Q: The target is Group-specific protein from Bacillus: MEHLEKVNRPQNLDEFIQQRCIVAIDKKIEAQLFYKACMKAFGLTKVSFIGTRTFYKNLKNMGLVLKKSNNNKIYIFGLTLK

The starting nanobody, numbered sequentially, is: QVQLVESGGGLVQAGGSLRLSCAASGFTSDSSMSYWYRQAPGKEREWVAAIWGSGSFARYADSVKGRFTISRDNAKNTVYLQMNSLKPEDTAVYYCNVTDFGDIDSMDSYWGQGTQVTVSA

Predicted complex (target, then binder):
Amino acid sequence: MEHLEKVNRPQNLDEFIQQRCIVAIDKKIEAQLFYKACMKAFGLTKVSFIGTRTFYKNLKNMGLVLKKSNNNKIYIFGLTLK
Amino acid sequence: QVQLVESGGGLVQAGGSLRLSCAASGFTSDSSMSYWYRQAPGKEREWVAAIWGSGSFARYADSVKGRFTISRDNAKNTVYLQMNSLKPEDTAVYYCNVTDFGDIDSMDSYWGQGTQVTVSA
């Protein structure tokens, strides 16, 4: 975490959303895809590991809108990945 | 019956400040997002800032970061845009949007009338 990649790598969810996401009214993304992208961006080490339940709870606590669709997949509304 | 009323626009010299307000009536929802967009003459409407329902999480277009601040007063059902260090390039009609993401097929999106901001050199 001390080389050039560390300088450009988001360190938390706020930075990830700012650096890697597009905010727009007509966008949504499947929550599981979002989780995987976020974990990859943090690195796949033990420090980055959390389960989807806790992760989705954290997103909701930030005020992001998560809704289950008719196909039982959960979507995050109002944003997507770059 | 949802109504959004923007106010606070006007003429200001470069380097000045304005605070826009967007008062909402007939609508409150934890599943909504609030946005500011702007449109200059002859240009496409562009996103400026967004704030999530609770008011503690916000994002900004690159062109306004560090100069503009979006905030929300949930008790007054009002969203604000504090605009500092204004530039002539910020001249536009500014629009407030509130979008309620119901279920996946029932998004309700509401726009205000717009308020003119003019920044003179």
């Amino acid at each position: 975490m001390e080389h050039l990649e560390k300088v450009n790598r988001p360190q938390n969810l706020d930075e990830f959303i700012q650096q890697r996401c597009i905010v727009a009214i007509d966008k949504k993304i499947e929550a599981q895809l979002f989780y995987k992208a976020c974990m990859k961006a943090f690195g796949l080490t033990k420090v980055s590991f959390i389960g989807t339940r806790t992760f989705y709870k954290n997103l909701k606590n930030m005020g992001l809108v998560l809704k289950k669709s008719n196909n039982n997949k959960i979507y995050i509304f109002g944003l997507t990945l770059k | 019956q949802v109504q959004l009323v923007e106010s606070g626009g006007g003429l200001v010299q470069a380097g000045g400040s304005l605070r826009l307000s967007c008062a909402a009536s007939g609508f409150t929802s934890d599943s909504s997002m609030s946005y500011w967009y702007r449109q200059a003459p002859g240009k496409e409407r562009e996103w400026v800032a967004a704030i999530w329902g609770s008011g503690s999480f916000a994002r900004y277009a690159d062109s306004v970061k560090g100069r503009f601040t979006i905030s929300r007063d949930n008790a007054k059902n009002t969203v604000y845009l504090q605009m500092n260090s204004l530039k002539p390039e910020d001249t536009a009609v500014y629009y407030c949007n509130v979008t309620d993401f119901g279920d996946i097929d029932s998004m309700d999106s509401y726009w205000g009338q717009g308020t003119q901001v003019t920044v003179s050199a």

A: All structures and binding outcomes here are computer predictions, not measurements.

Q: What does the first step, p.Ser54Asp/p.Ser109Asp in the binder, do?

A: The pair is predicted to diminish binding, so the starting design remains the parent sequence. Ser54 in CDR2 only grazes target Gly63, as Ser109 in CDR3 does target Ile25. The variant cannot be placed reliably, and neither aspartate can be singled out.

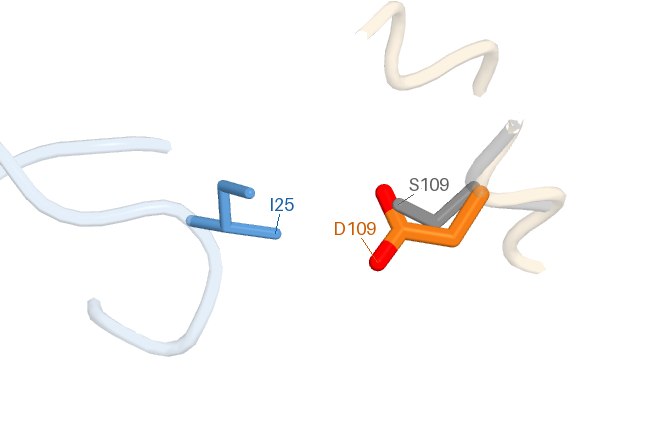
The p.Ser109Asp substitution, overlaid on the earlier pose near Ile25, with the old side chain gray, the new orange and the target blue. In every panel, a dashed line is a polar contact in that particular model; the text follows the consensus of the predictions, so the two can differ.

Q: And p.Asp103Ser, in CDR3?

A: Predicted binding is essentially unchanged, and the substitution is not kept. Asp103 has no consistent target contact to lose, though the variant's pose is uncertain.

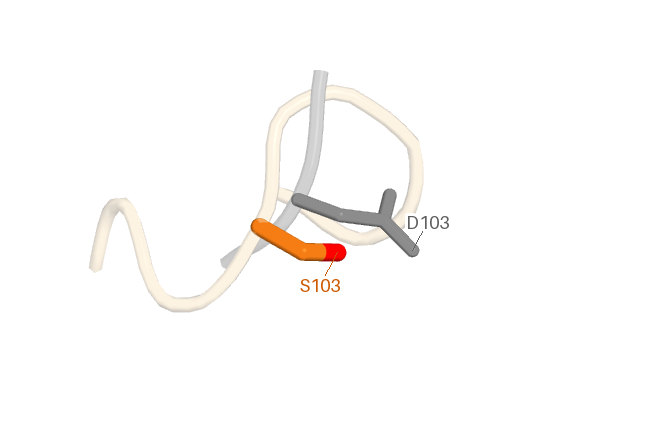
The p.Asp103Ser substitution, with no target residue close enough to draw.

Q: What about p.Phe101Tyr, in the same loop?

A: It is predicted to boost binding greatly and enters the parent sequence. Phe101 rests against target Val65 and Phe77. Tyrosine preserves those contacts and adds a hydrogen bond to the backbone of target Ile25, so its hydroxyl probably anchors a ring that already fits.

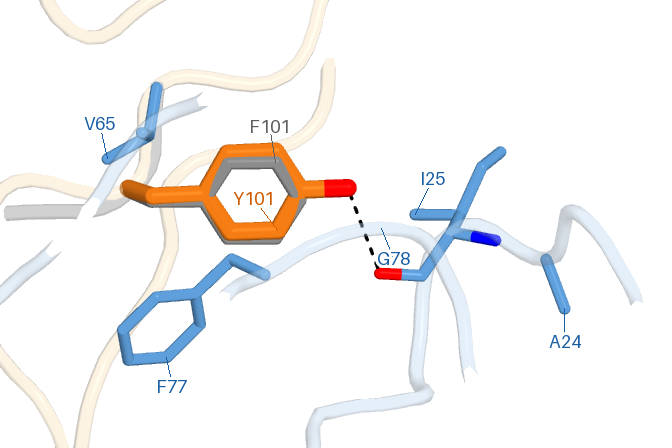
The p.Phe101Tyr substitution beside target Ile25, Val65 and Phe77.

Q: How does p.Met33Tyr fare in CDR1?

A: The model predicts a boost in binding, and Tyr33 is carried forward. In the parent sequence, Met33 touches target Val65. Tyrosine lies against Leu64, Val65, Phe77 and Gly78 and hydrogen-bonds to the backbones of Val65 and Phe77. This fuller fit apparently outweighs losses elsewhere, including binder Arg59's backbone bond to target Asp14.

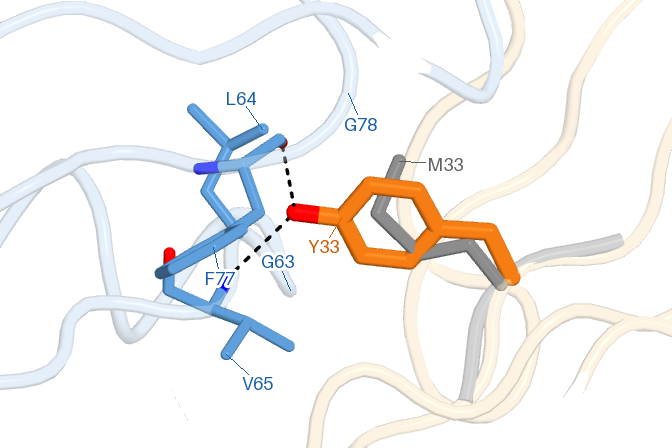
The p.Met33Tyr substitution among target Leu64, Val65, Phe77 and Gly78.

Q: What happens with p.Tyr35Arg, also in CDR1?

A: Predicted binding diminishes sharply, so Tyr35 stays. Its ring sits against target Ile25, a hydrophobic side chain likely to be a poor partner for charged arginine. With no dependable pose for the variant, that remains an inference.

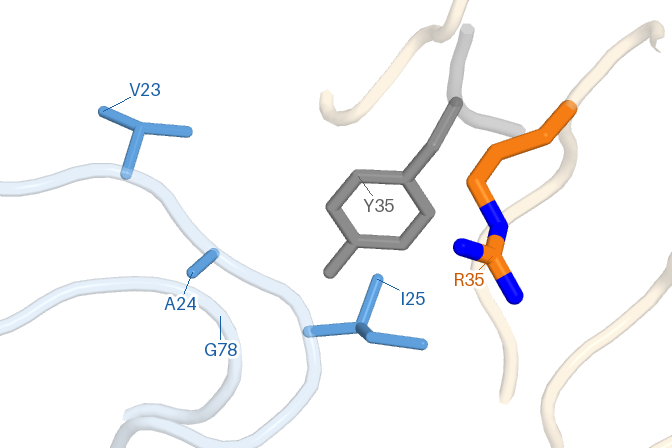
The p.Tyr35Arg substitution near target Val23 and Ile25.

Q: And p.Tyr35Ser?

A: This too is predicted to diminish binding greatly and is set aside. Serine hardly reaches target Ile25, and binder Tyr101 stops pressing against that side chain. Both replacements suggest that position 35 needs a broad surface to cover Ile25.

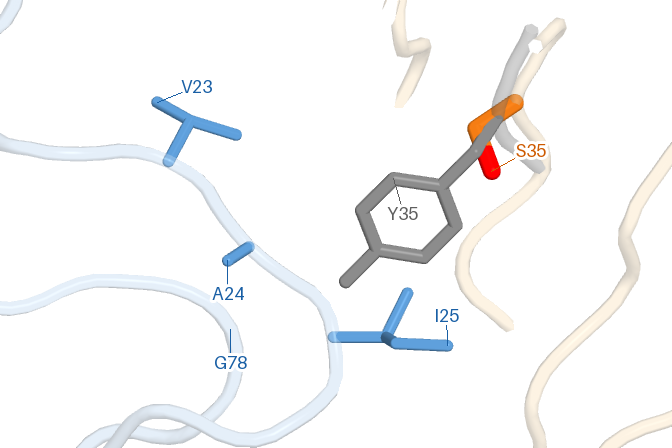
The p.Tyr35Ser substitution near target Ala24 and Ile25.

Q: What does p.Thr99Tyr do in CDR3?

A: It is expected to diminish binding steeply, and the parent sequence keeps Thr99. Threonine nestles against target Ile25, where a large ring may not fit, but the variant's placement is too uncertain to show this.

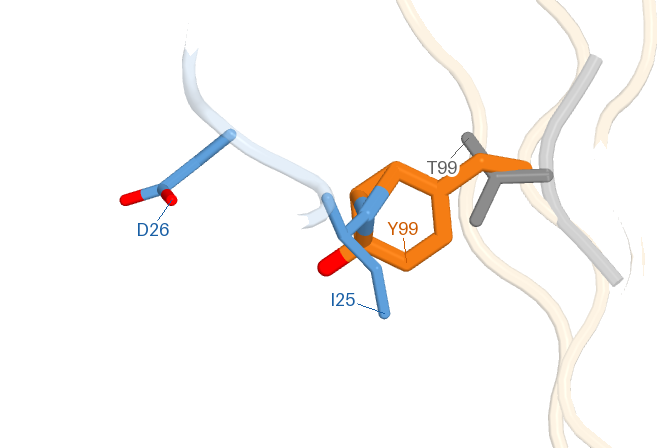
The p.Thr99Tyr substitution near target Ile25 and Asp26.

Q: What about p.Gly53Asp/p.Thr99Ser?

A: Together they are predicted to diminish binding, and neither is retained. In CDR2, Asp53 merely brushes target Gly63, as glycine does. Ser99 lacks threonine's methyl group and loses most of its contact with target Ile25. Either substitution could be responsible.

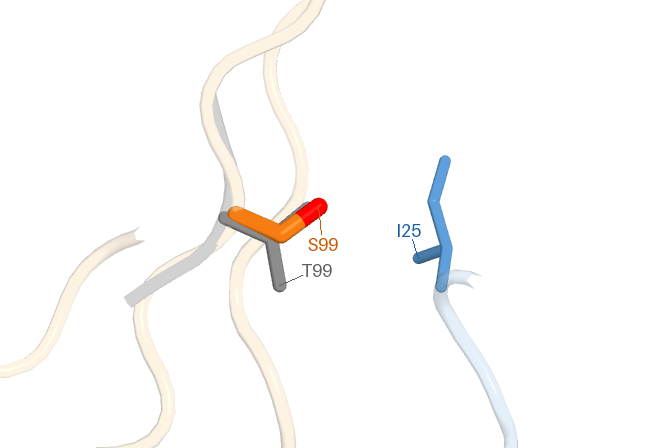
The p.Thr99Ser substitution beside target Ile25.

Q: How does p.Tyr33Phe compare?

A: Binding is predicted to diminish greatly, so Tyr33 remains. Phenylalanine touches target Gly63, Leu64 and Val65, but loses contact with Phe77 and Gly78 and cannot form the backbone hydrogen bonds. Only the hydroxyl differs, which suggests that it holds the ring in place.

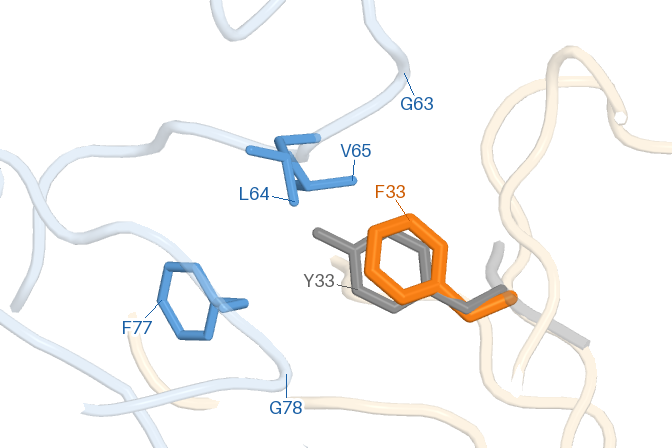
The p.Tyr33Phe substitution near target Leu64, Val65 and Phe77.

Q: And p.Tyr101Asp?

A: The substitution is predicted to diminish binding heavily and is dropped. Aspartate forms a salt bridge with target Lys67 but gives up tyrosine's contacts with Ile25, Val65 and Phe77. Binder Ile104 also leaves target Tyr75 and Phe77. The charge pair seems a poor exchange for that hydrophobic cover.

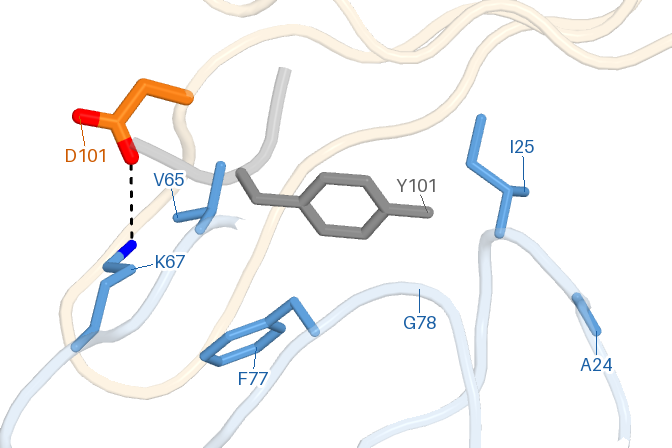
The p.Tyr101Asp substitution near target Val65, Lys67 and Phe77.

Q: What comes of p.Phe57Ile in CDR2?

A: It leaves predicted binding about level, and the parent sequence stands. Both side chains touch target Met62, so this hydrophobic contact appears not to require a ring.

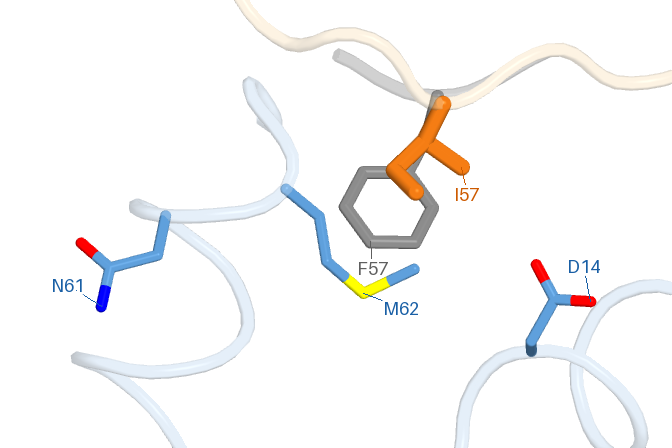
The p.Phe57Ile substitution beside target Met62.

Q: What does p.Tyr101Gln do?

A: Modelled binding diminishes markedly, and Tyr101 is retained. Glutamine still touches target Val65 and Phe77, and its backbone bonds to Lys67, but the contact and hydrogen bond with Ile25 disappear. A flexible polar chain seems unable to replace the rigid ring and its hydroxyl.

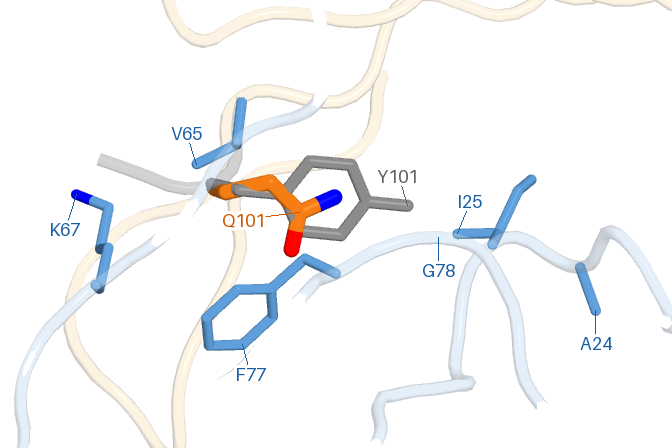
The p.Tyr101Gln substitution near target Ile25, Val65, Lys67 and Phe77.

Q: And p.Tyr101Thr?

A: Again the prediction is greatly diminished binding, so tyrosine stays. Threonine touches target Val65 and bonds to Lys67 through its backbone, but appears too short to reach Ile25 or Phe77. Binder Thr99 also loses Ile25, while Ile104 loses Tyr75 and Phe77.

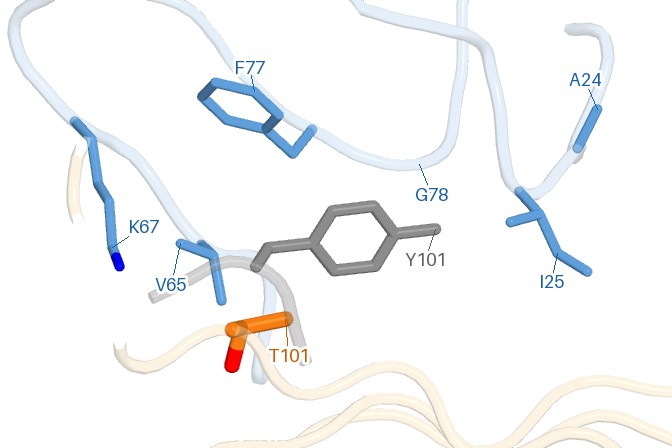
The p.Tyr101Thr substitution near target Val65, Lys67 and Phe77.

Q: How does p.Phe57Trp/p.Asn97Ile fare?

A: This pair is predicted to diminish binding severely and is discarded. Trp57 keeps target Met62 and adds Asp14, while Ile97 in CDR3 touches target Ile25 just as asparagine does. Framework Trp111 loses Ile25, but the contacts neither explain so large a decline nor identify the substitution responsible.

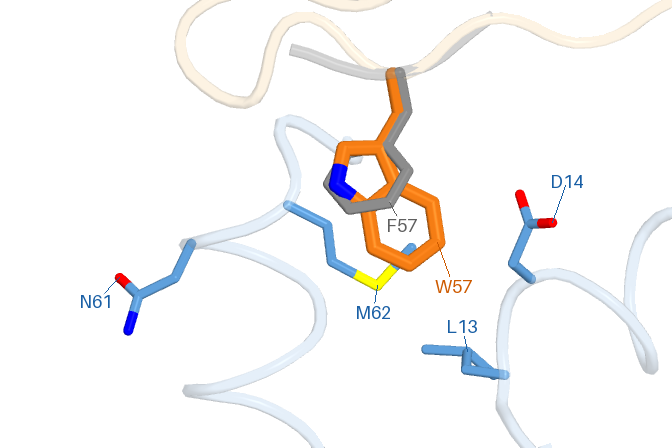
The p.Phe57Trp substitution near target Asp14 and Met62.

Q: What about p.Arg59Leu in CDR2?

A: Little changes in predicted binding, and Arg59 stays. Leucine gives up the salt bridge to target Asp14, keeps Ile17 and Val23, and adds Gln18, while binder Phe57 gains Asp14 and Ile17. The salt bridge may contribute little, or the new contacts may compensate.

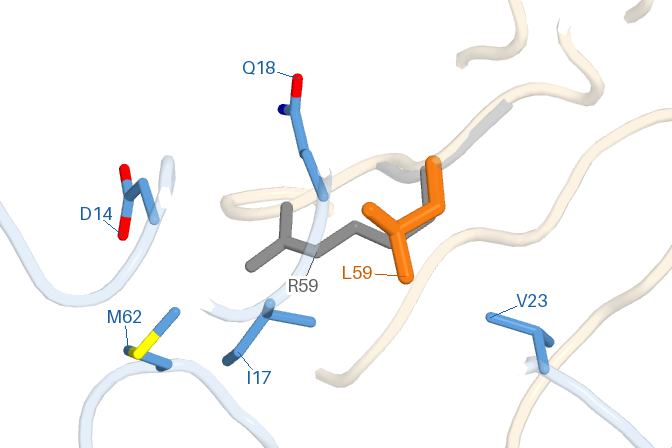
The p.Arg59Leu substitution near target Asp14, Ile17, Gln18 and Val23.

Q: And p.Gly53Thr/p.Ser56Arg, in the same loop?

A: The two are predicted to boost binding and join the parent sequence. Gly53 only skims target Gly63, whereas Thr53 settles against it and hydrogen-bonds to its backbone through both side chain and main chain. Ser56 scarcely meets target Asn61 and Met62, while the longer Arg56 bonds to Asn61's backbone. Binder Trp52 also gains Met62. CDR2 probably grips this target loop more closely, though the credit cannot be divided.

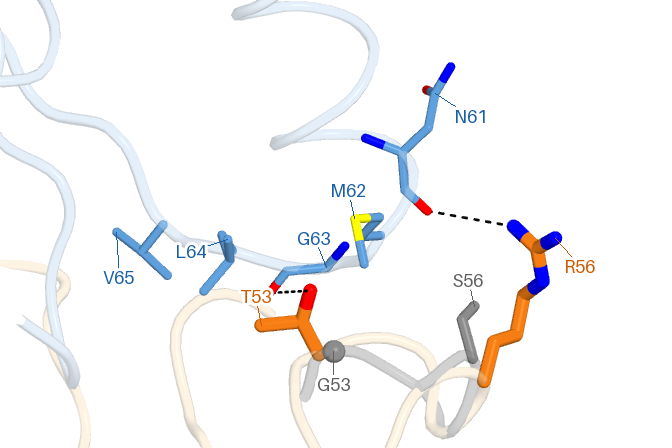
The p.Gly53Thr/p.Ser56Arg substitutions beside target Asn61, Met62 and Gly63.

Q: Which design is best overall?

A: The one carrying p.Met33Tyr/p.Gly53Thr/p.Ser56Arg/p.Phe101Tyr has a confidently modelled interface and is predicted to bind far better than the starting design: QVQLVESGGGLVQAGGSLRLSCAASGFTSDSSYSYWYRQAPGKEREWVAAIWTSGRFARYADSVKGRFTISRDNAKNTVYLQMNSLKPEDTAVYYCNVTDYGDIDSMDSYWGQGTQVTVSA

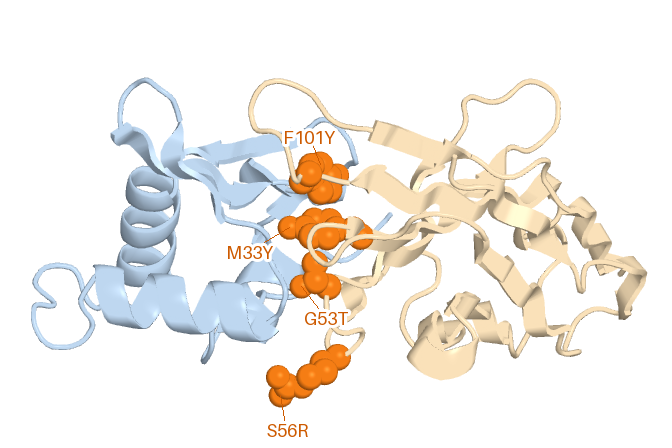
The final complex, with the target pale blue, the binder pale orange and the substituted side chains as orange spheres.

Q: What does this target want from a binder?

A: The predictions favor hydrophobic cover combined with hydrogen bonds to the target's backbone. Tyrosines at binder positions 33 and 101 supply both, their rings meeting target Val65 and Phe77 and their hydroxyls finding backbone partners. Target Ile25 is best covered by bulky Tyr35 and compact Thr99, alongside binder Tyr37, Asn97, Met107 and Trp111. In CDR2, Thr53 and Arg56 are favored as a pair, bonding to the backbone of target Gly63 and Asn61. Position 57 accepts isoleucine, 59 leucine and 103 serine with little predicted change.

The predictions argue against removing either anchoring hydroxyl, exchanging the ring at 101 for a smaller polar or charged side chain even when a salt bridge results, making position 35 small or charged, and putting a large ring at 99.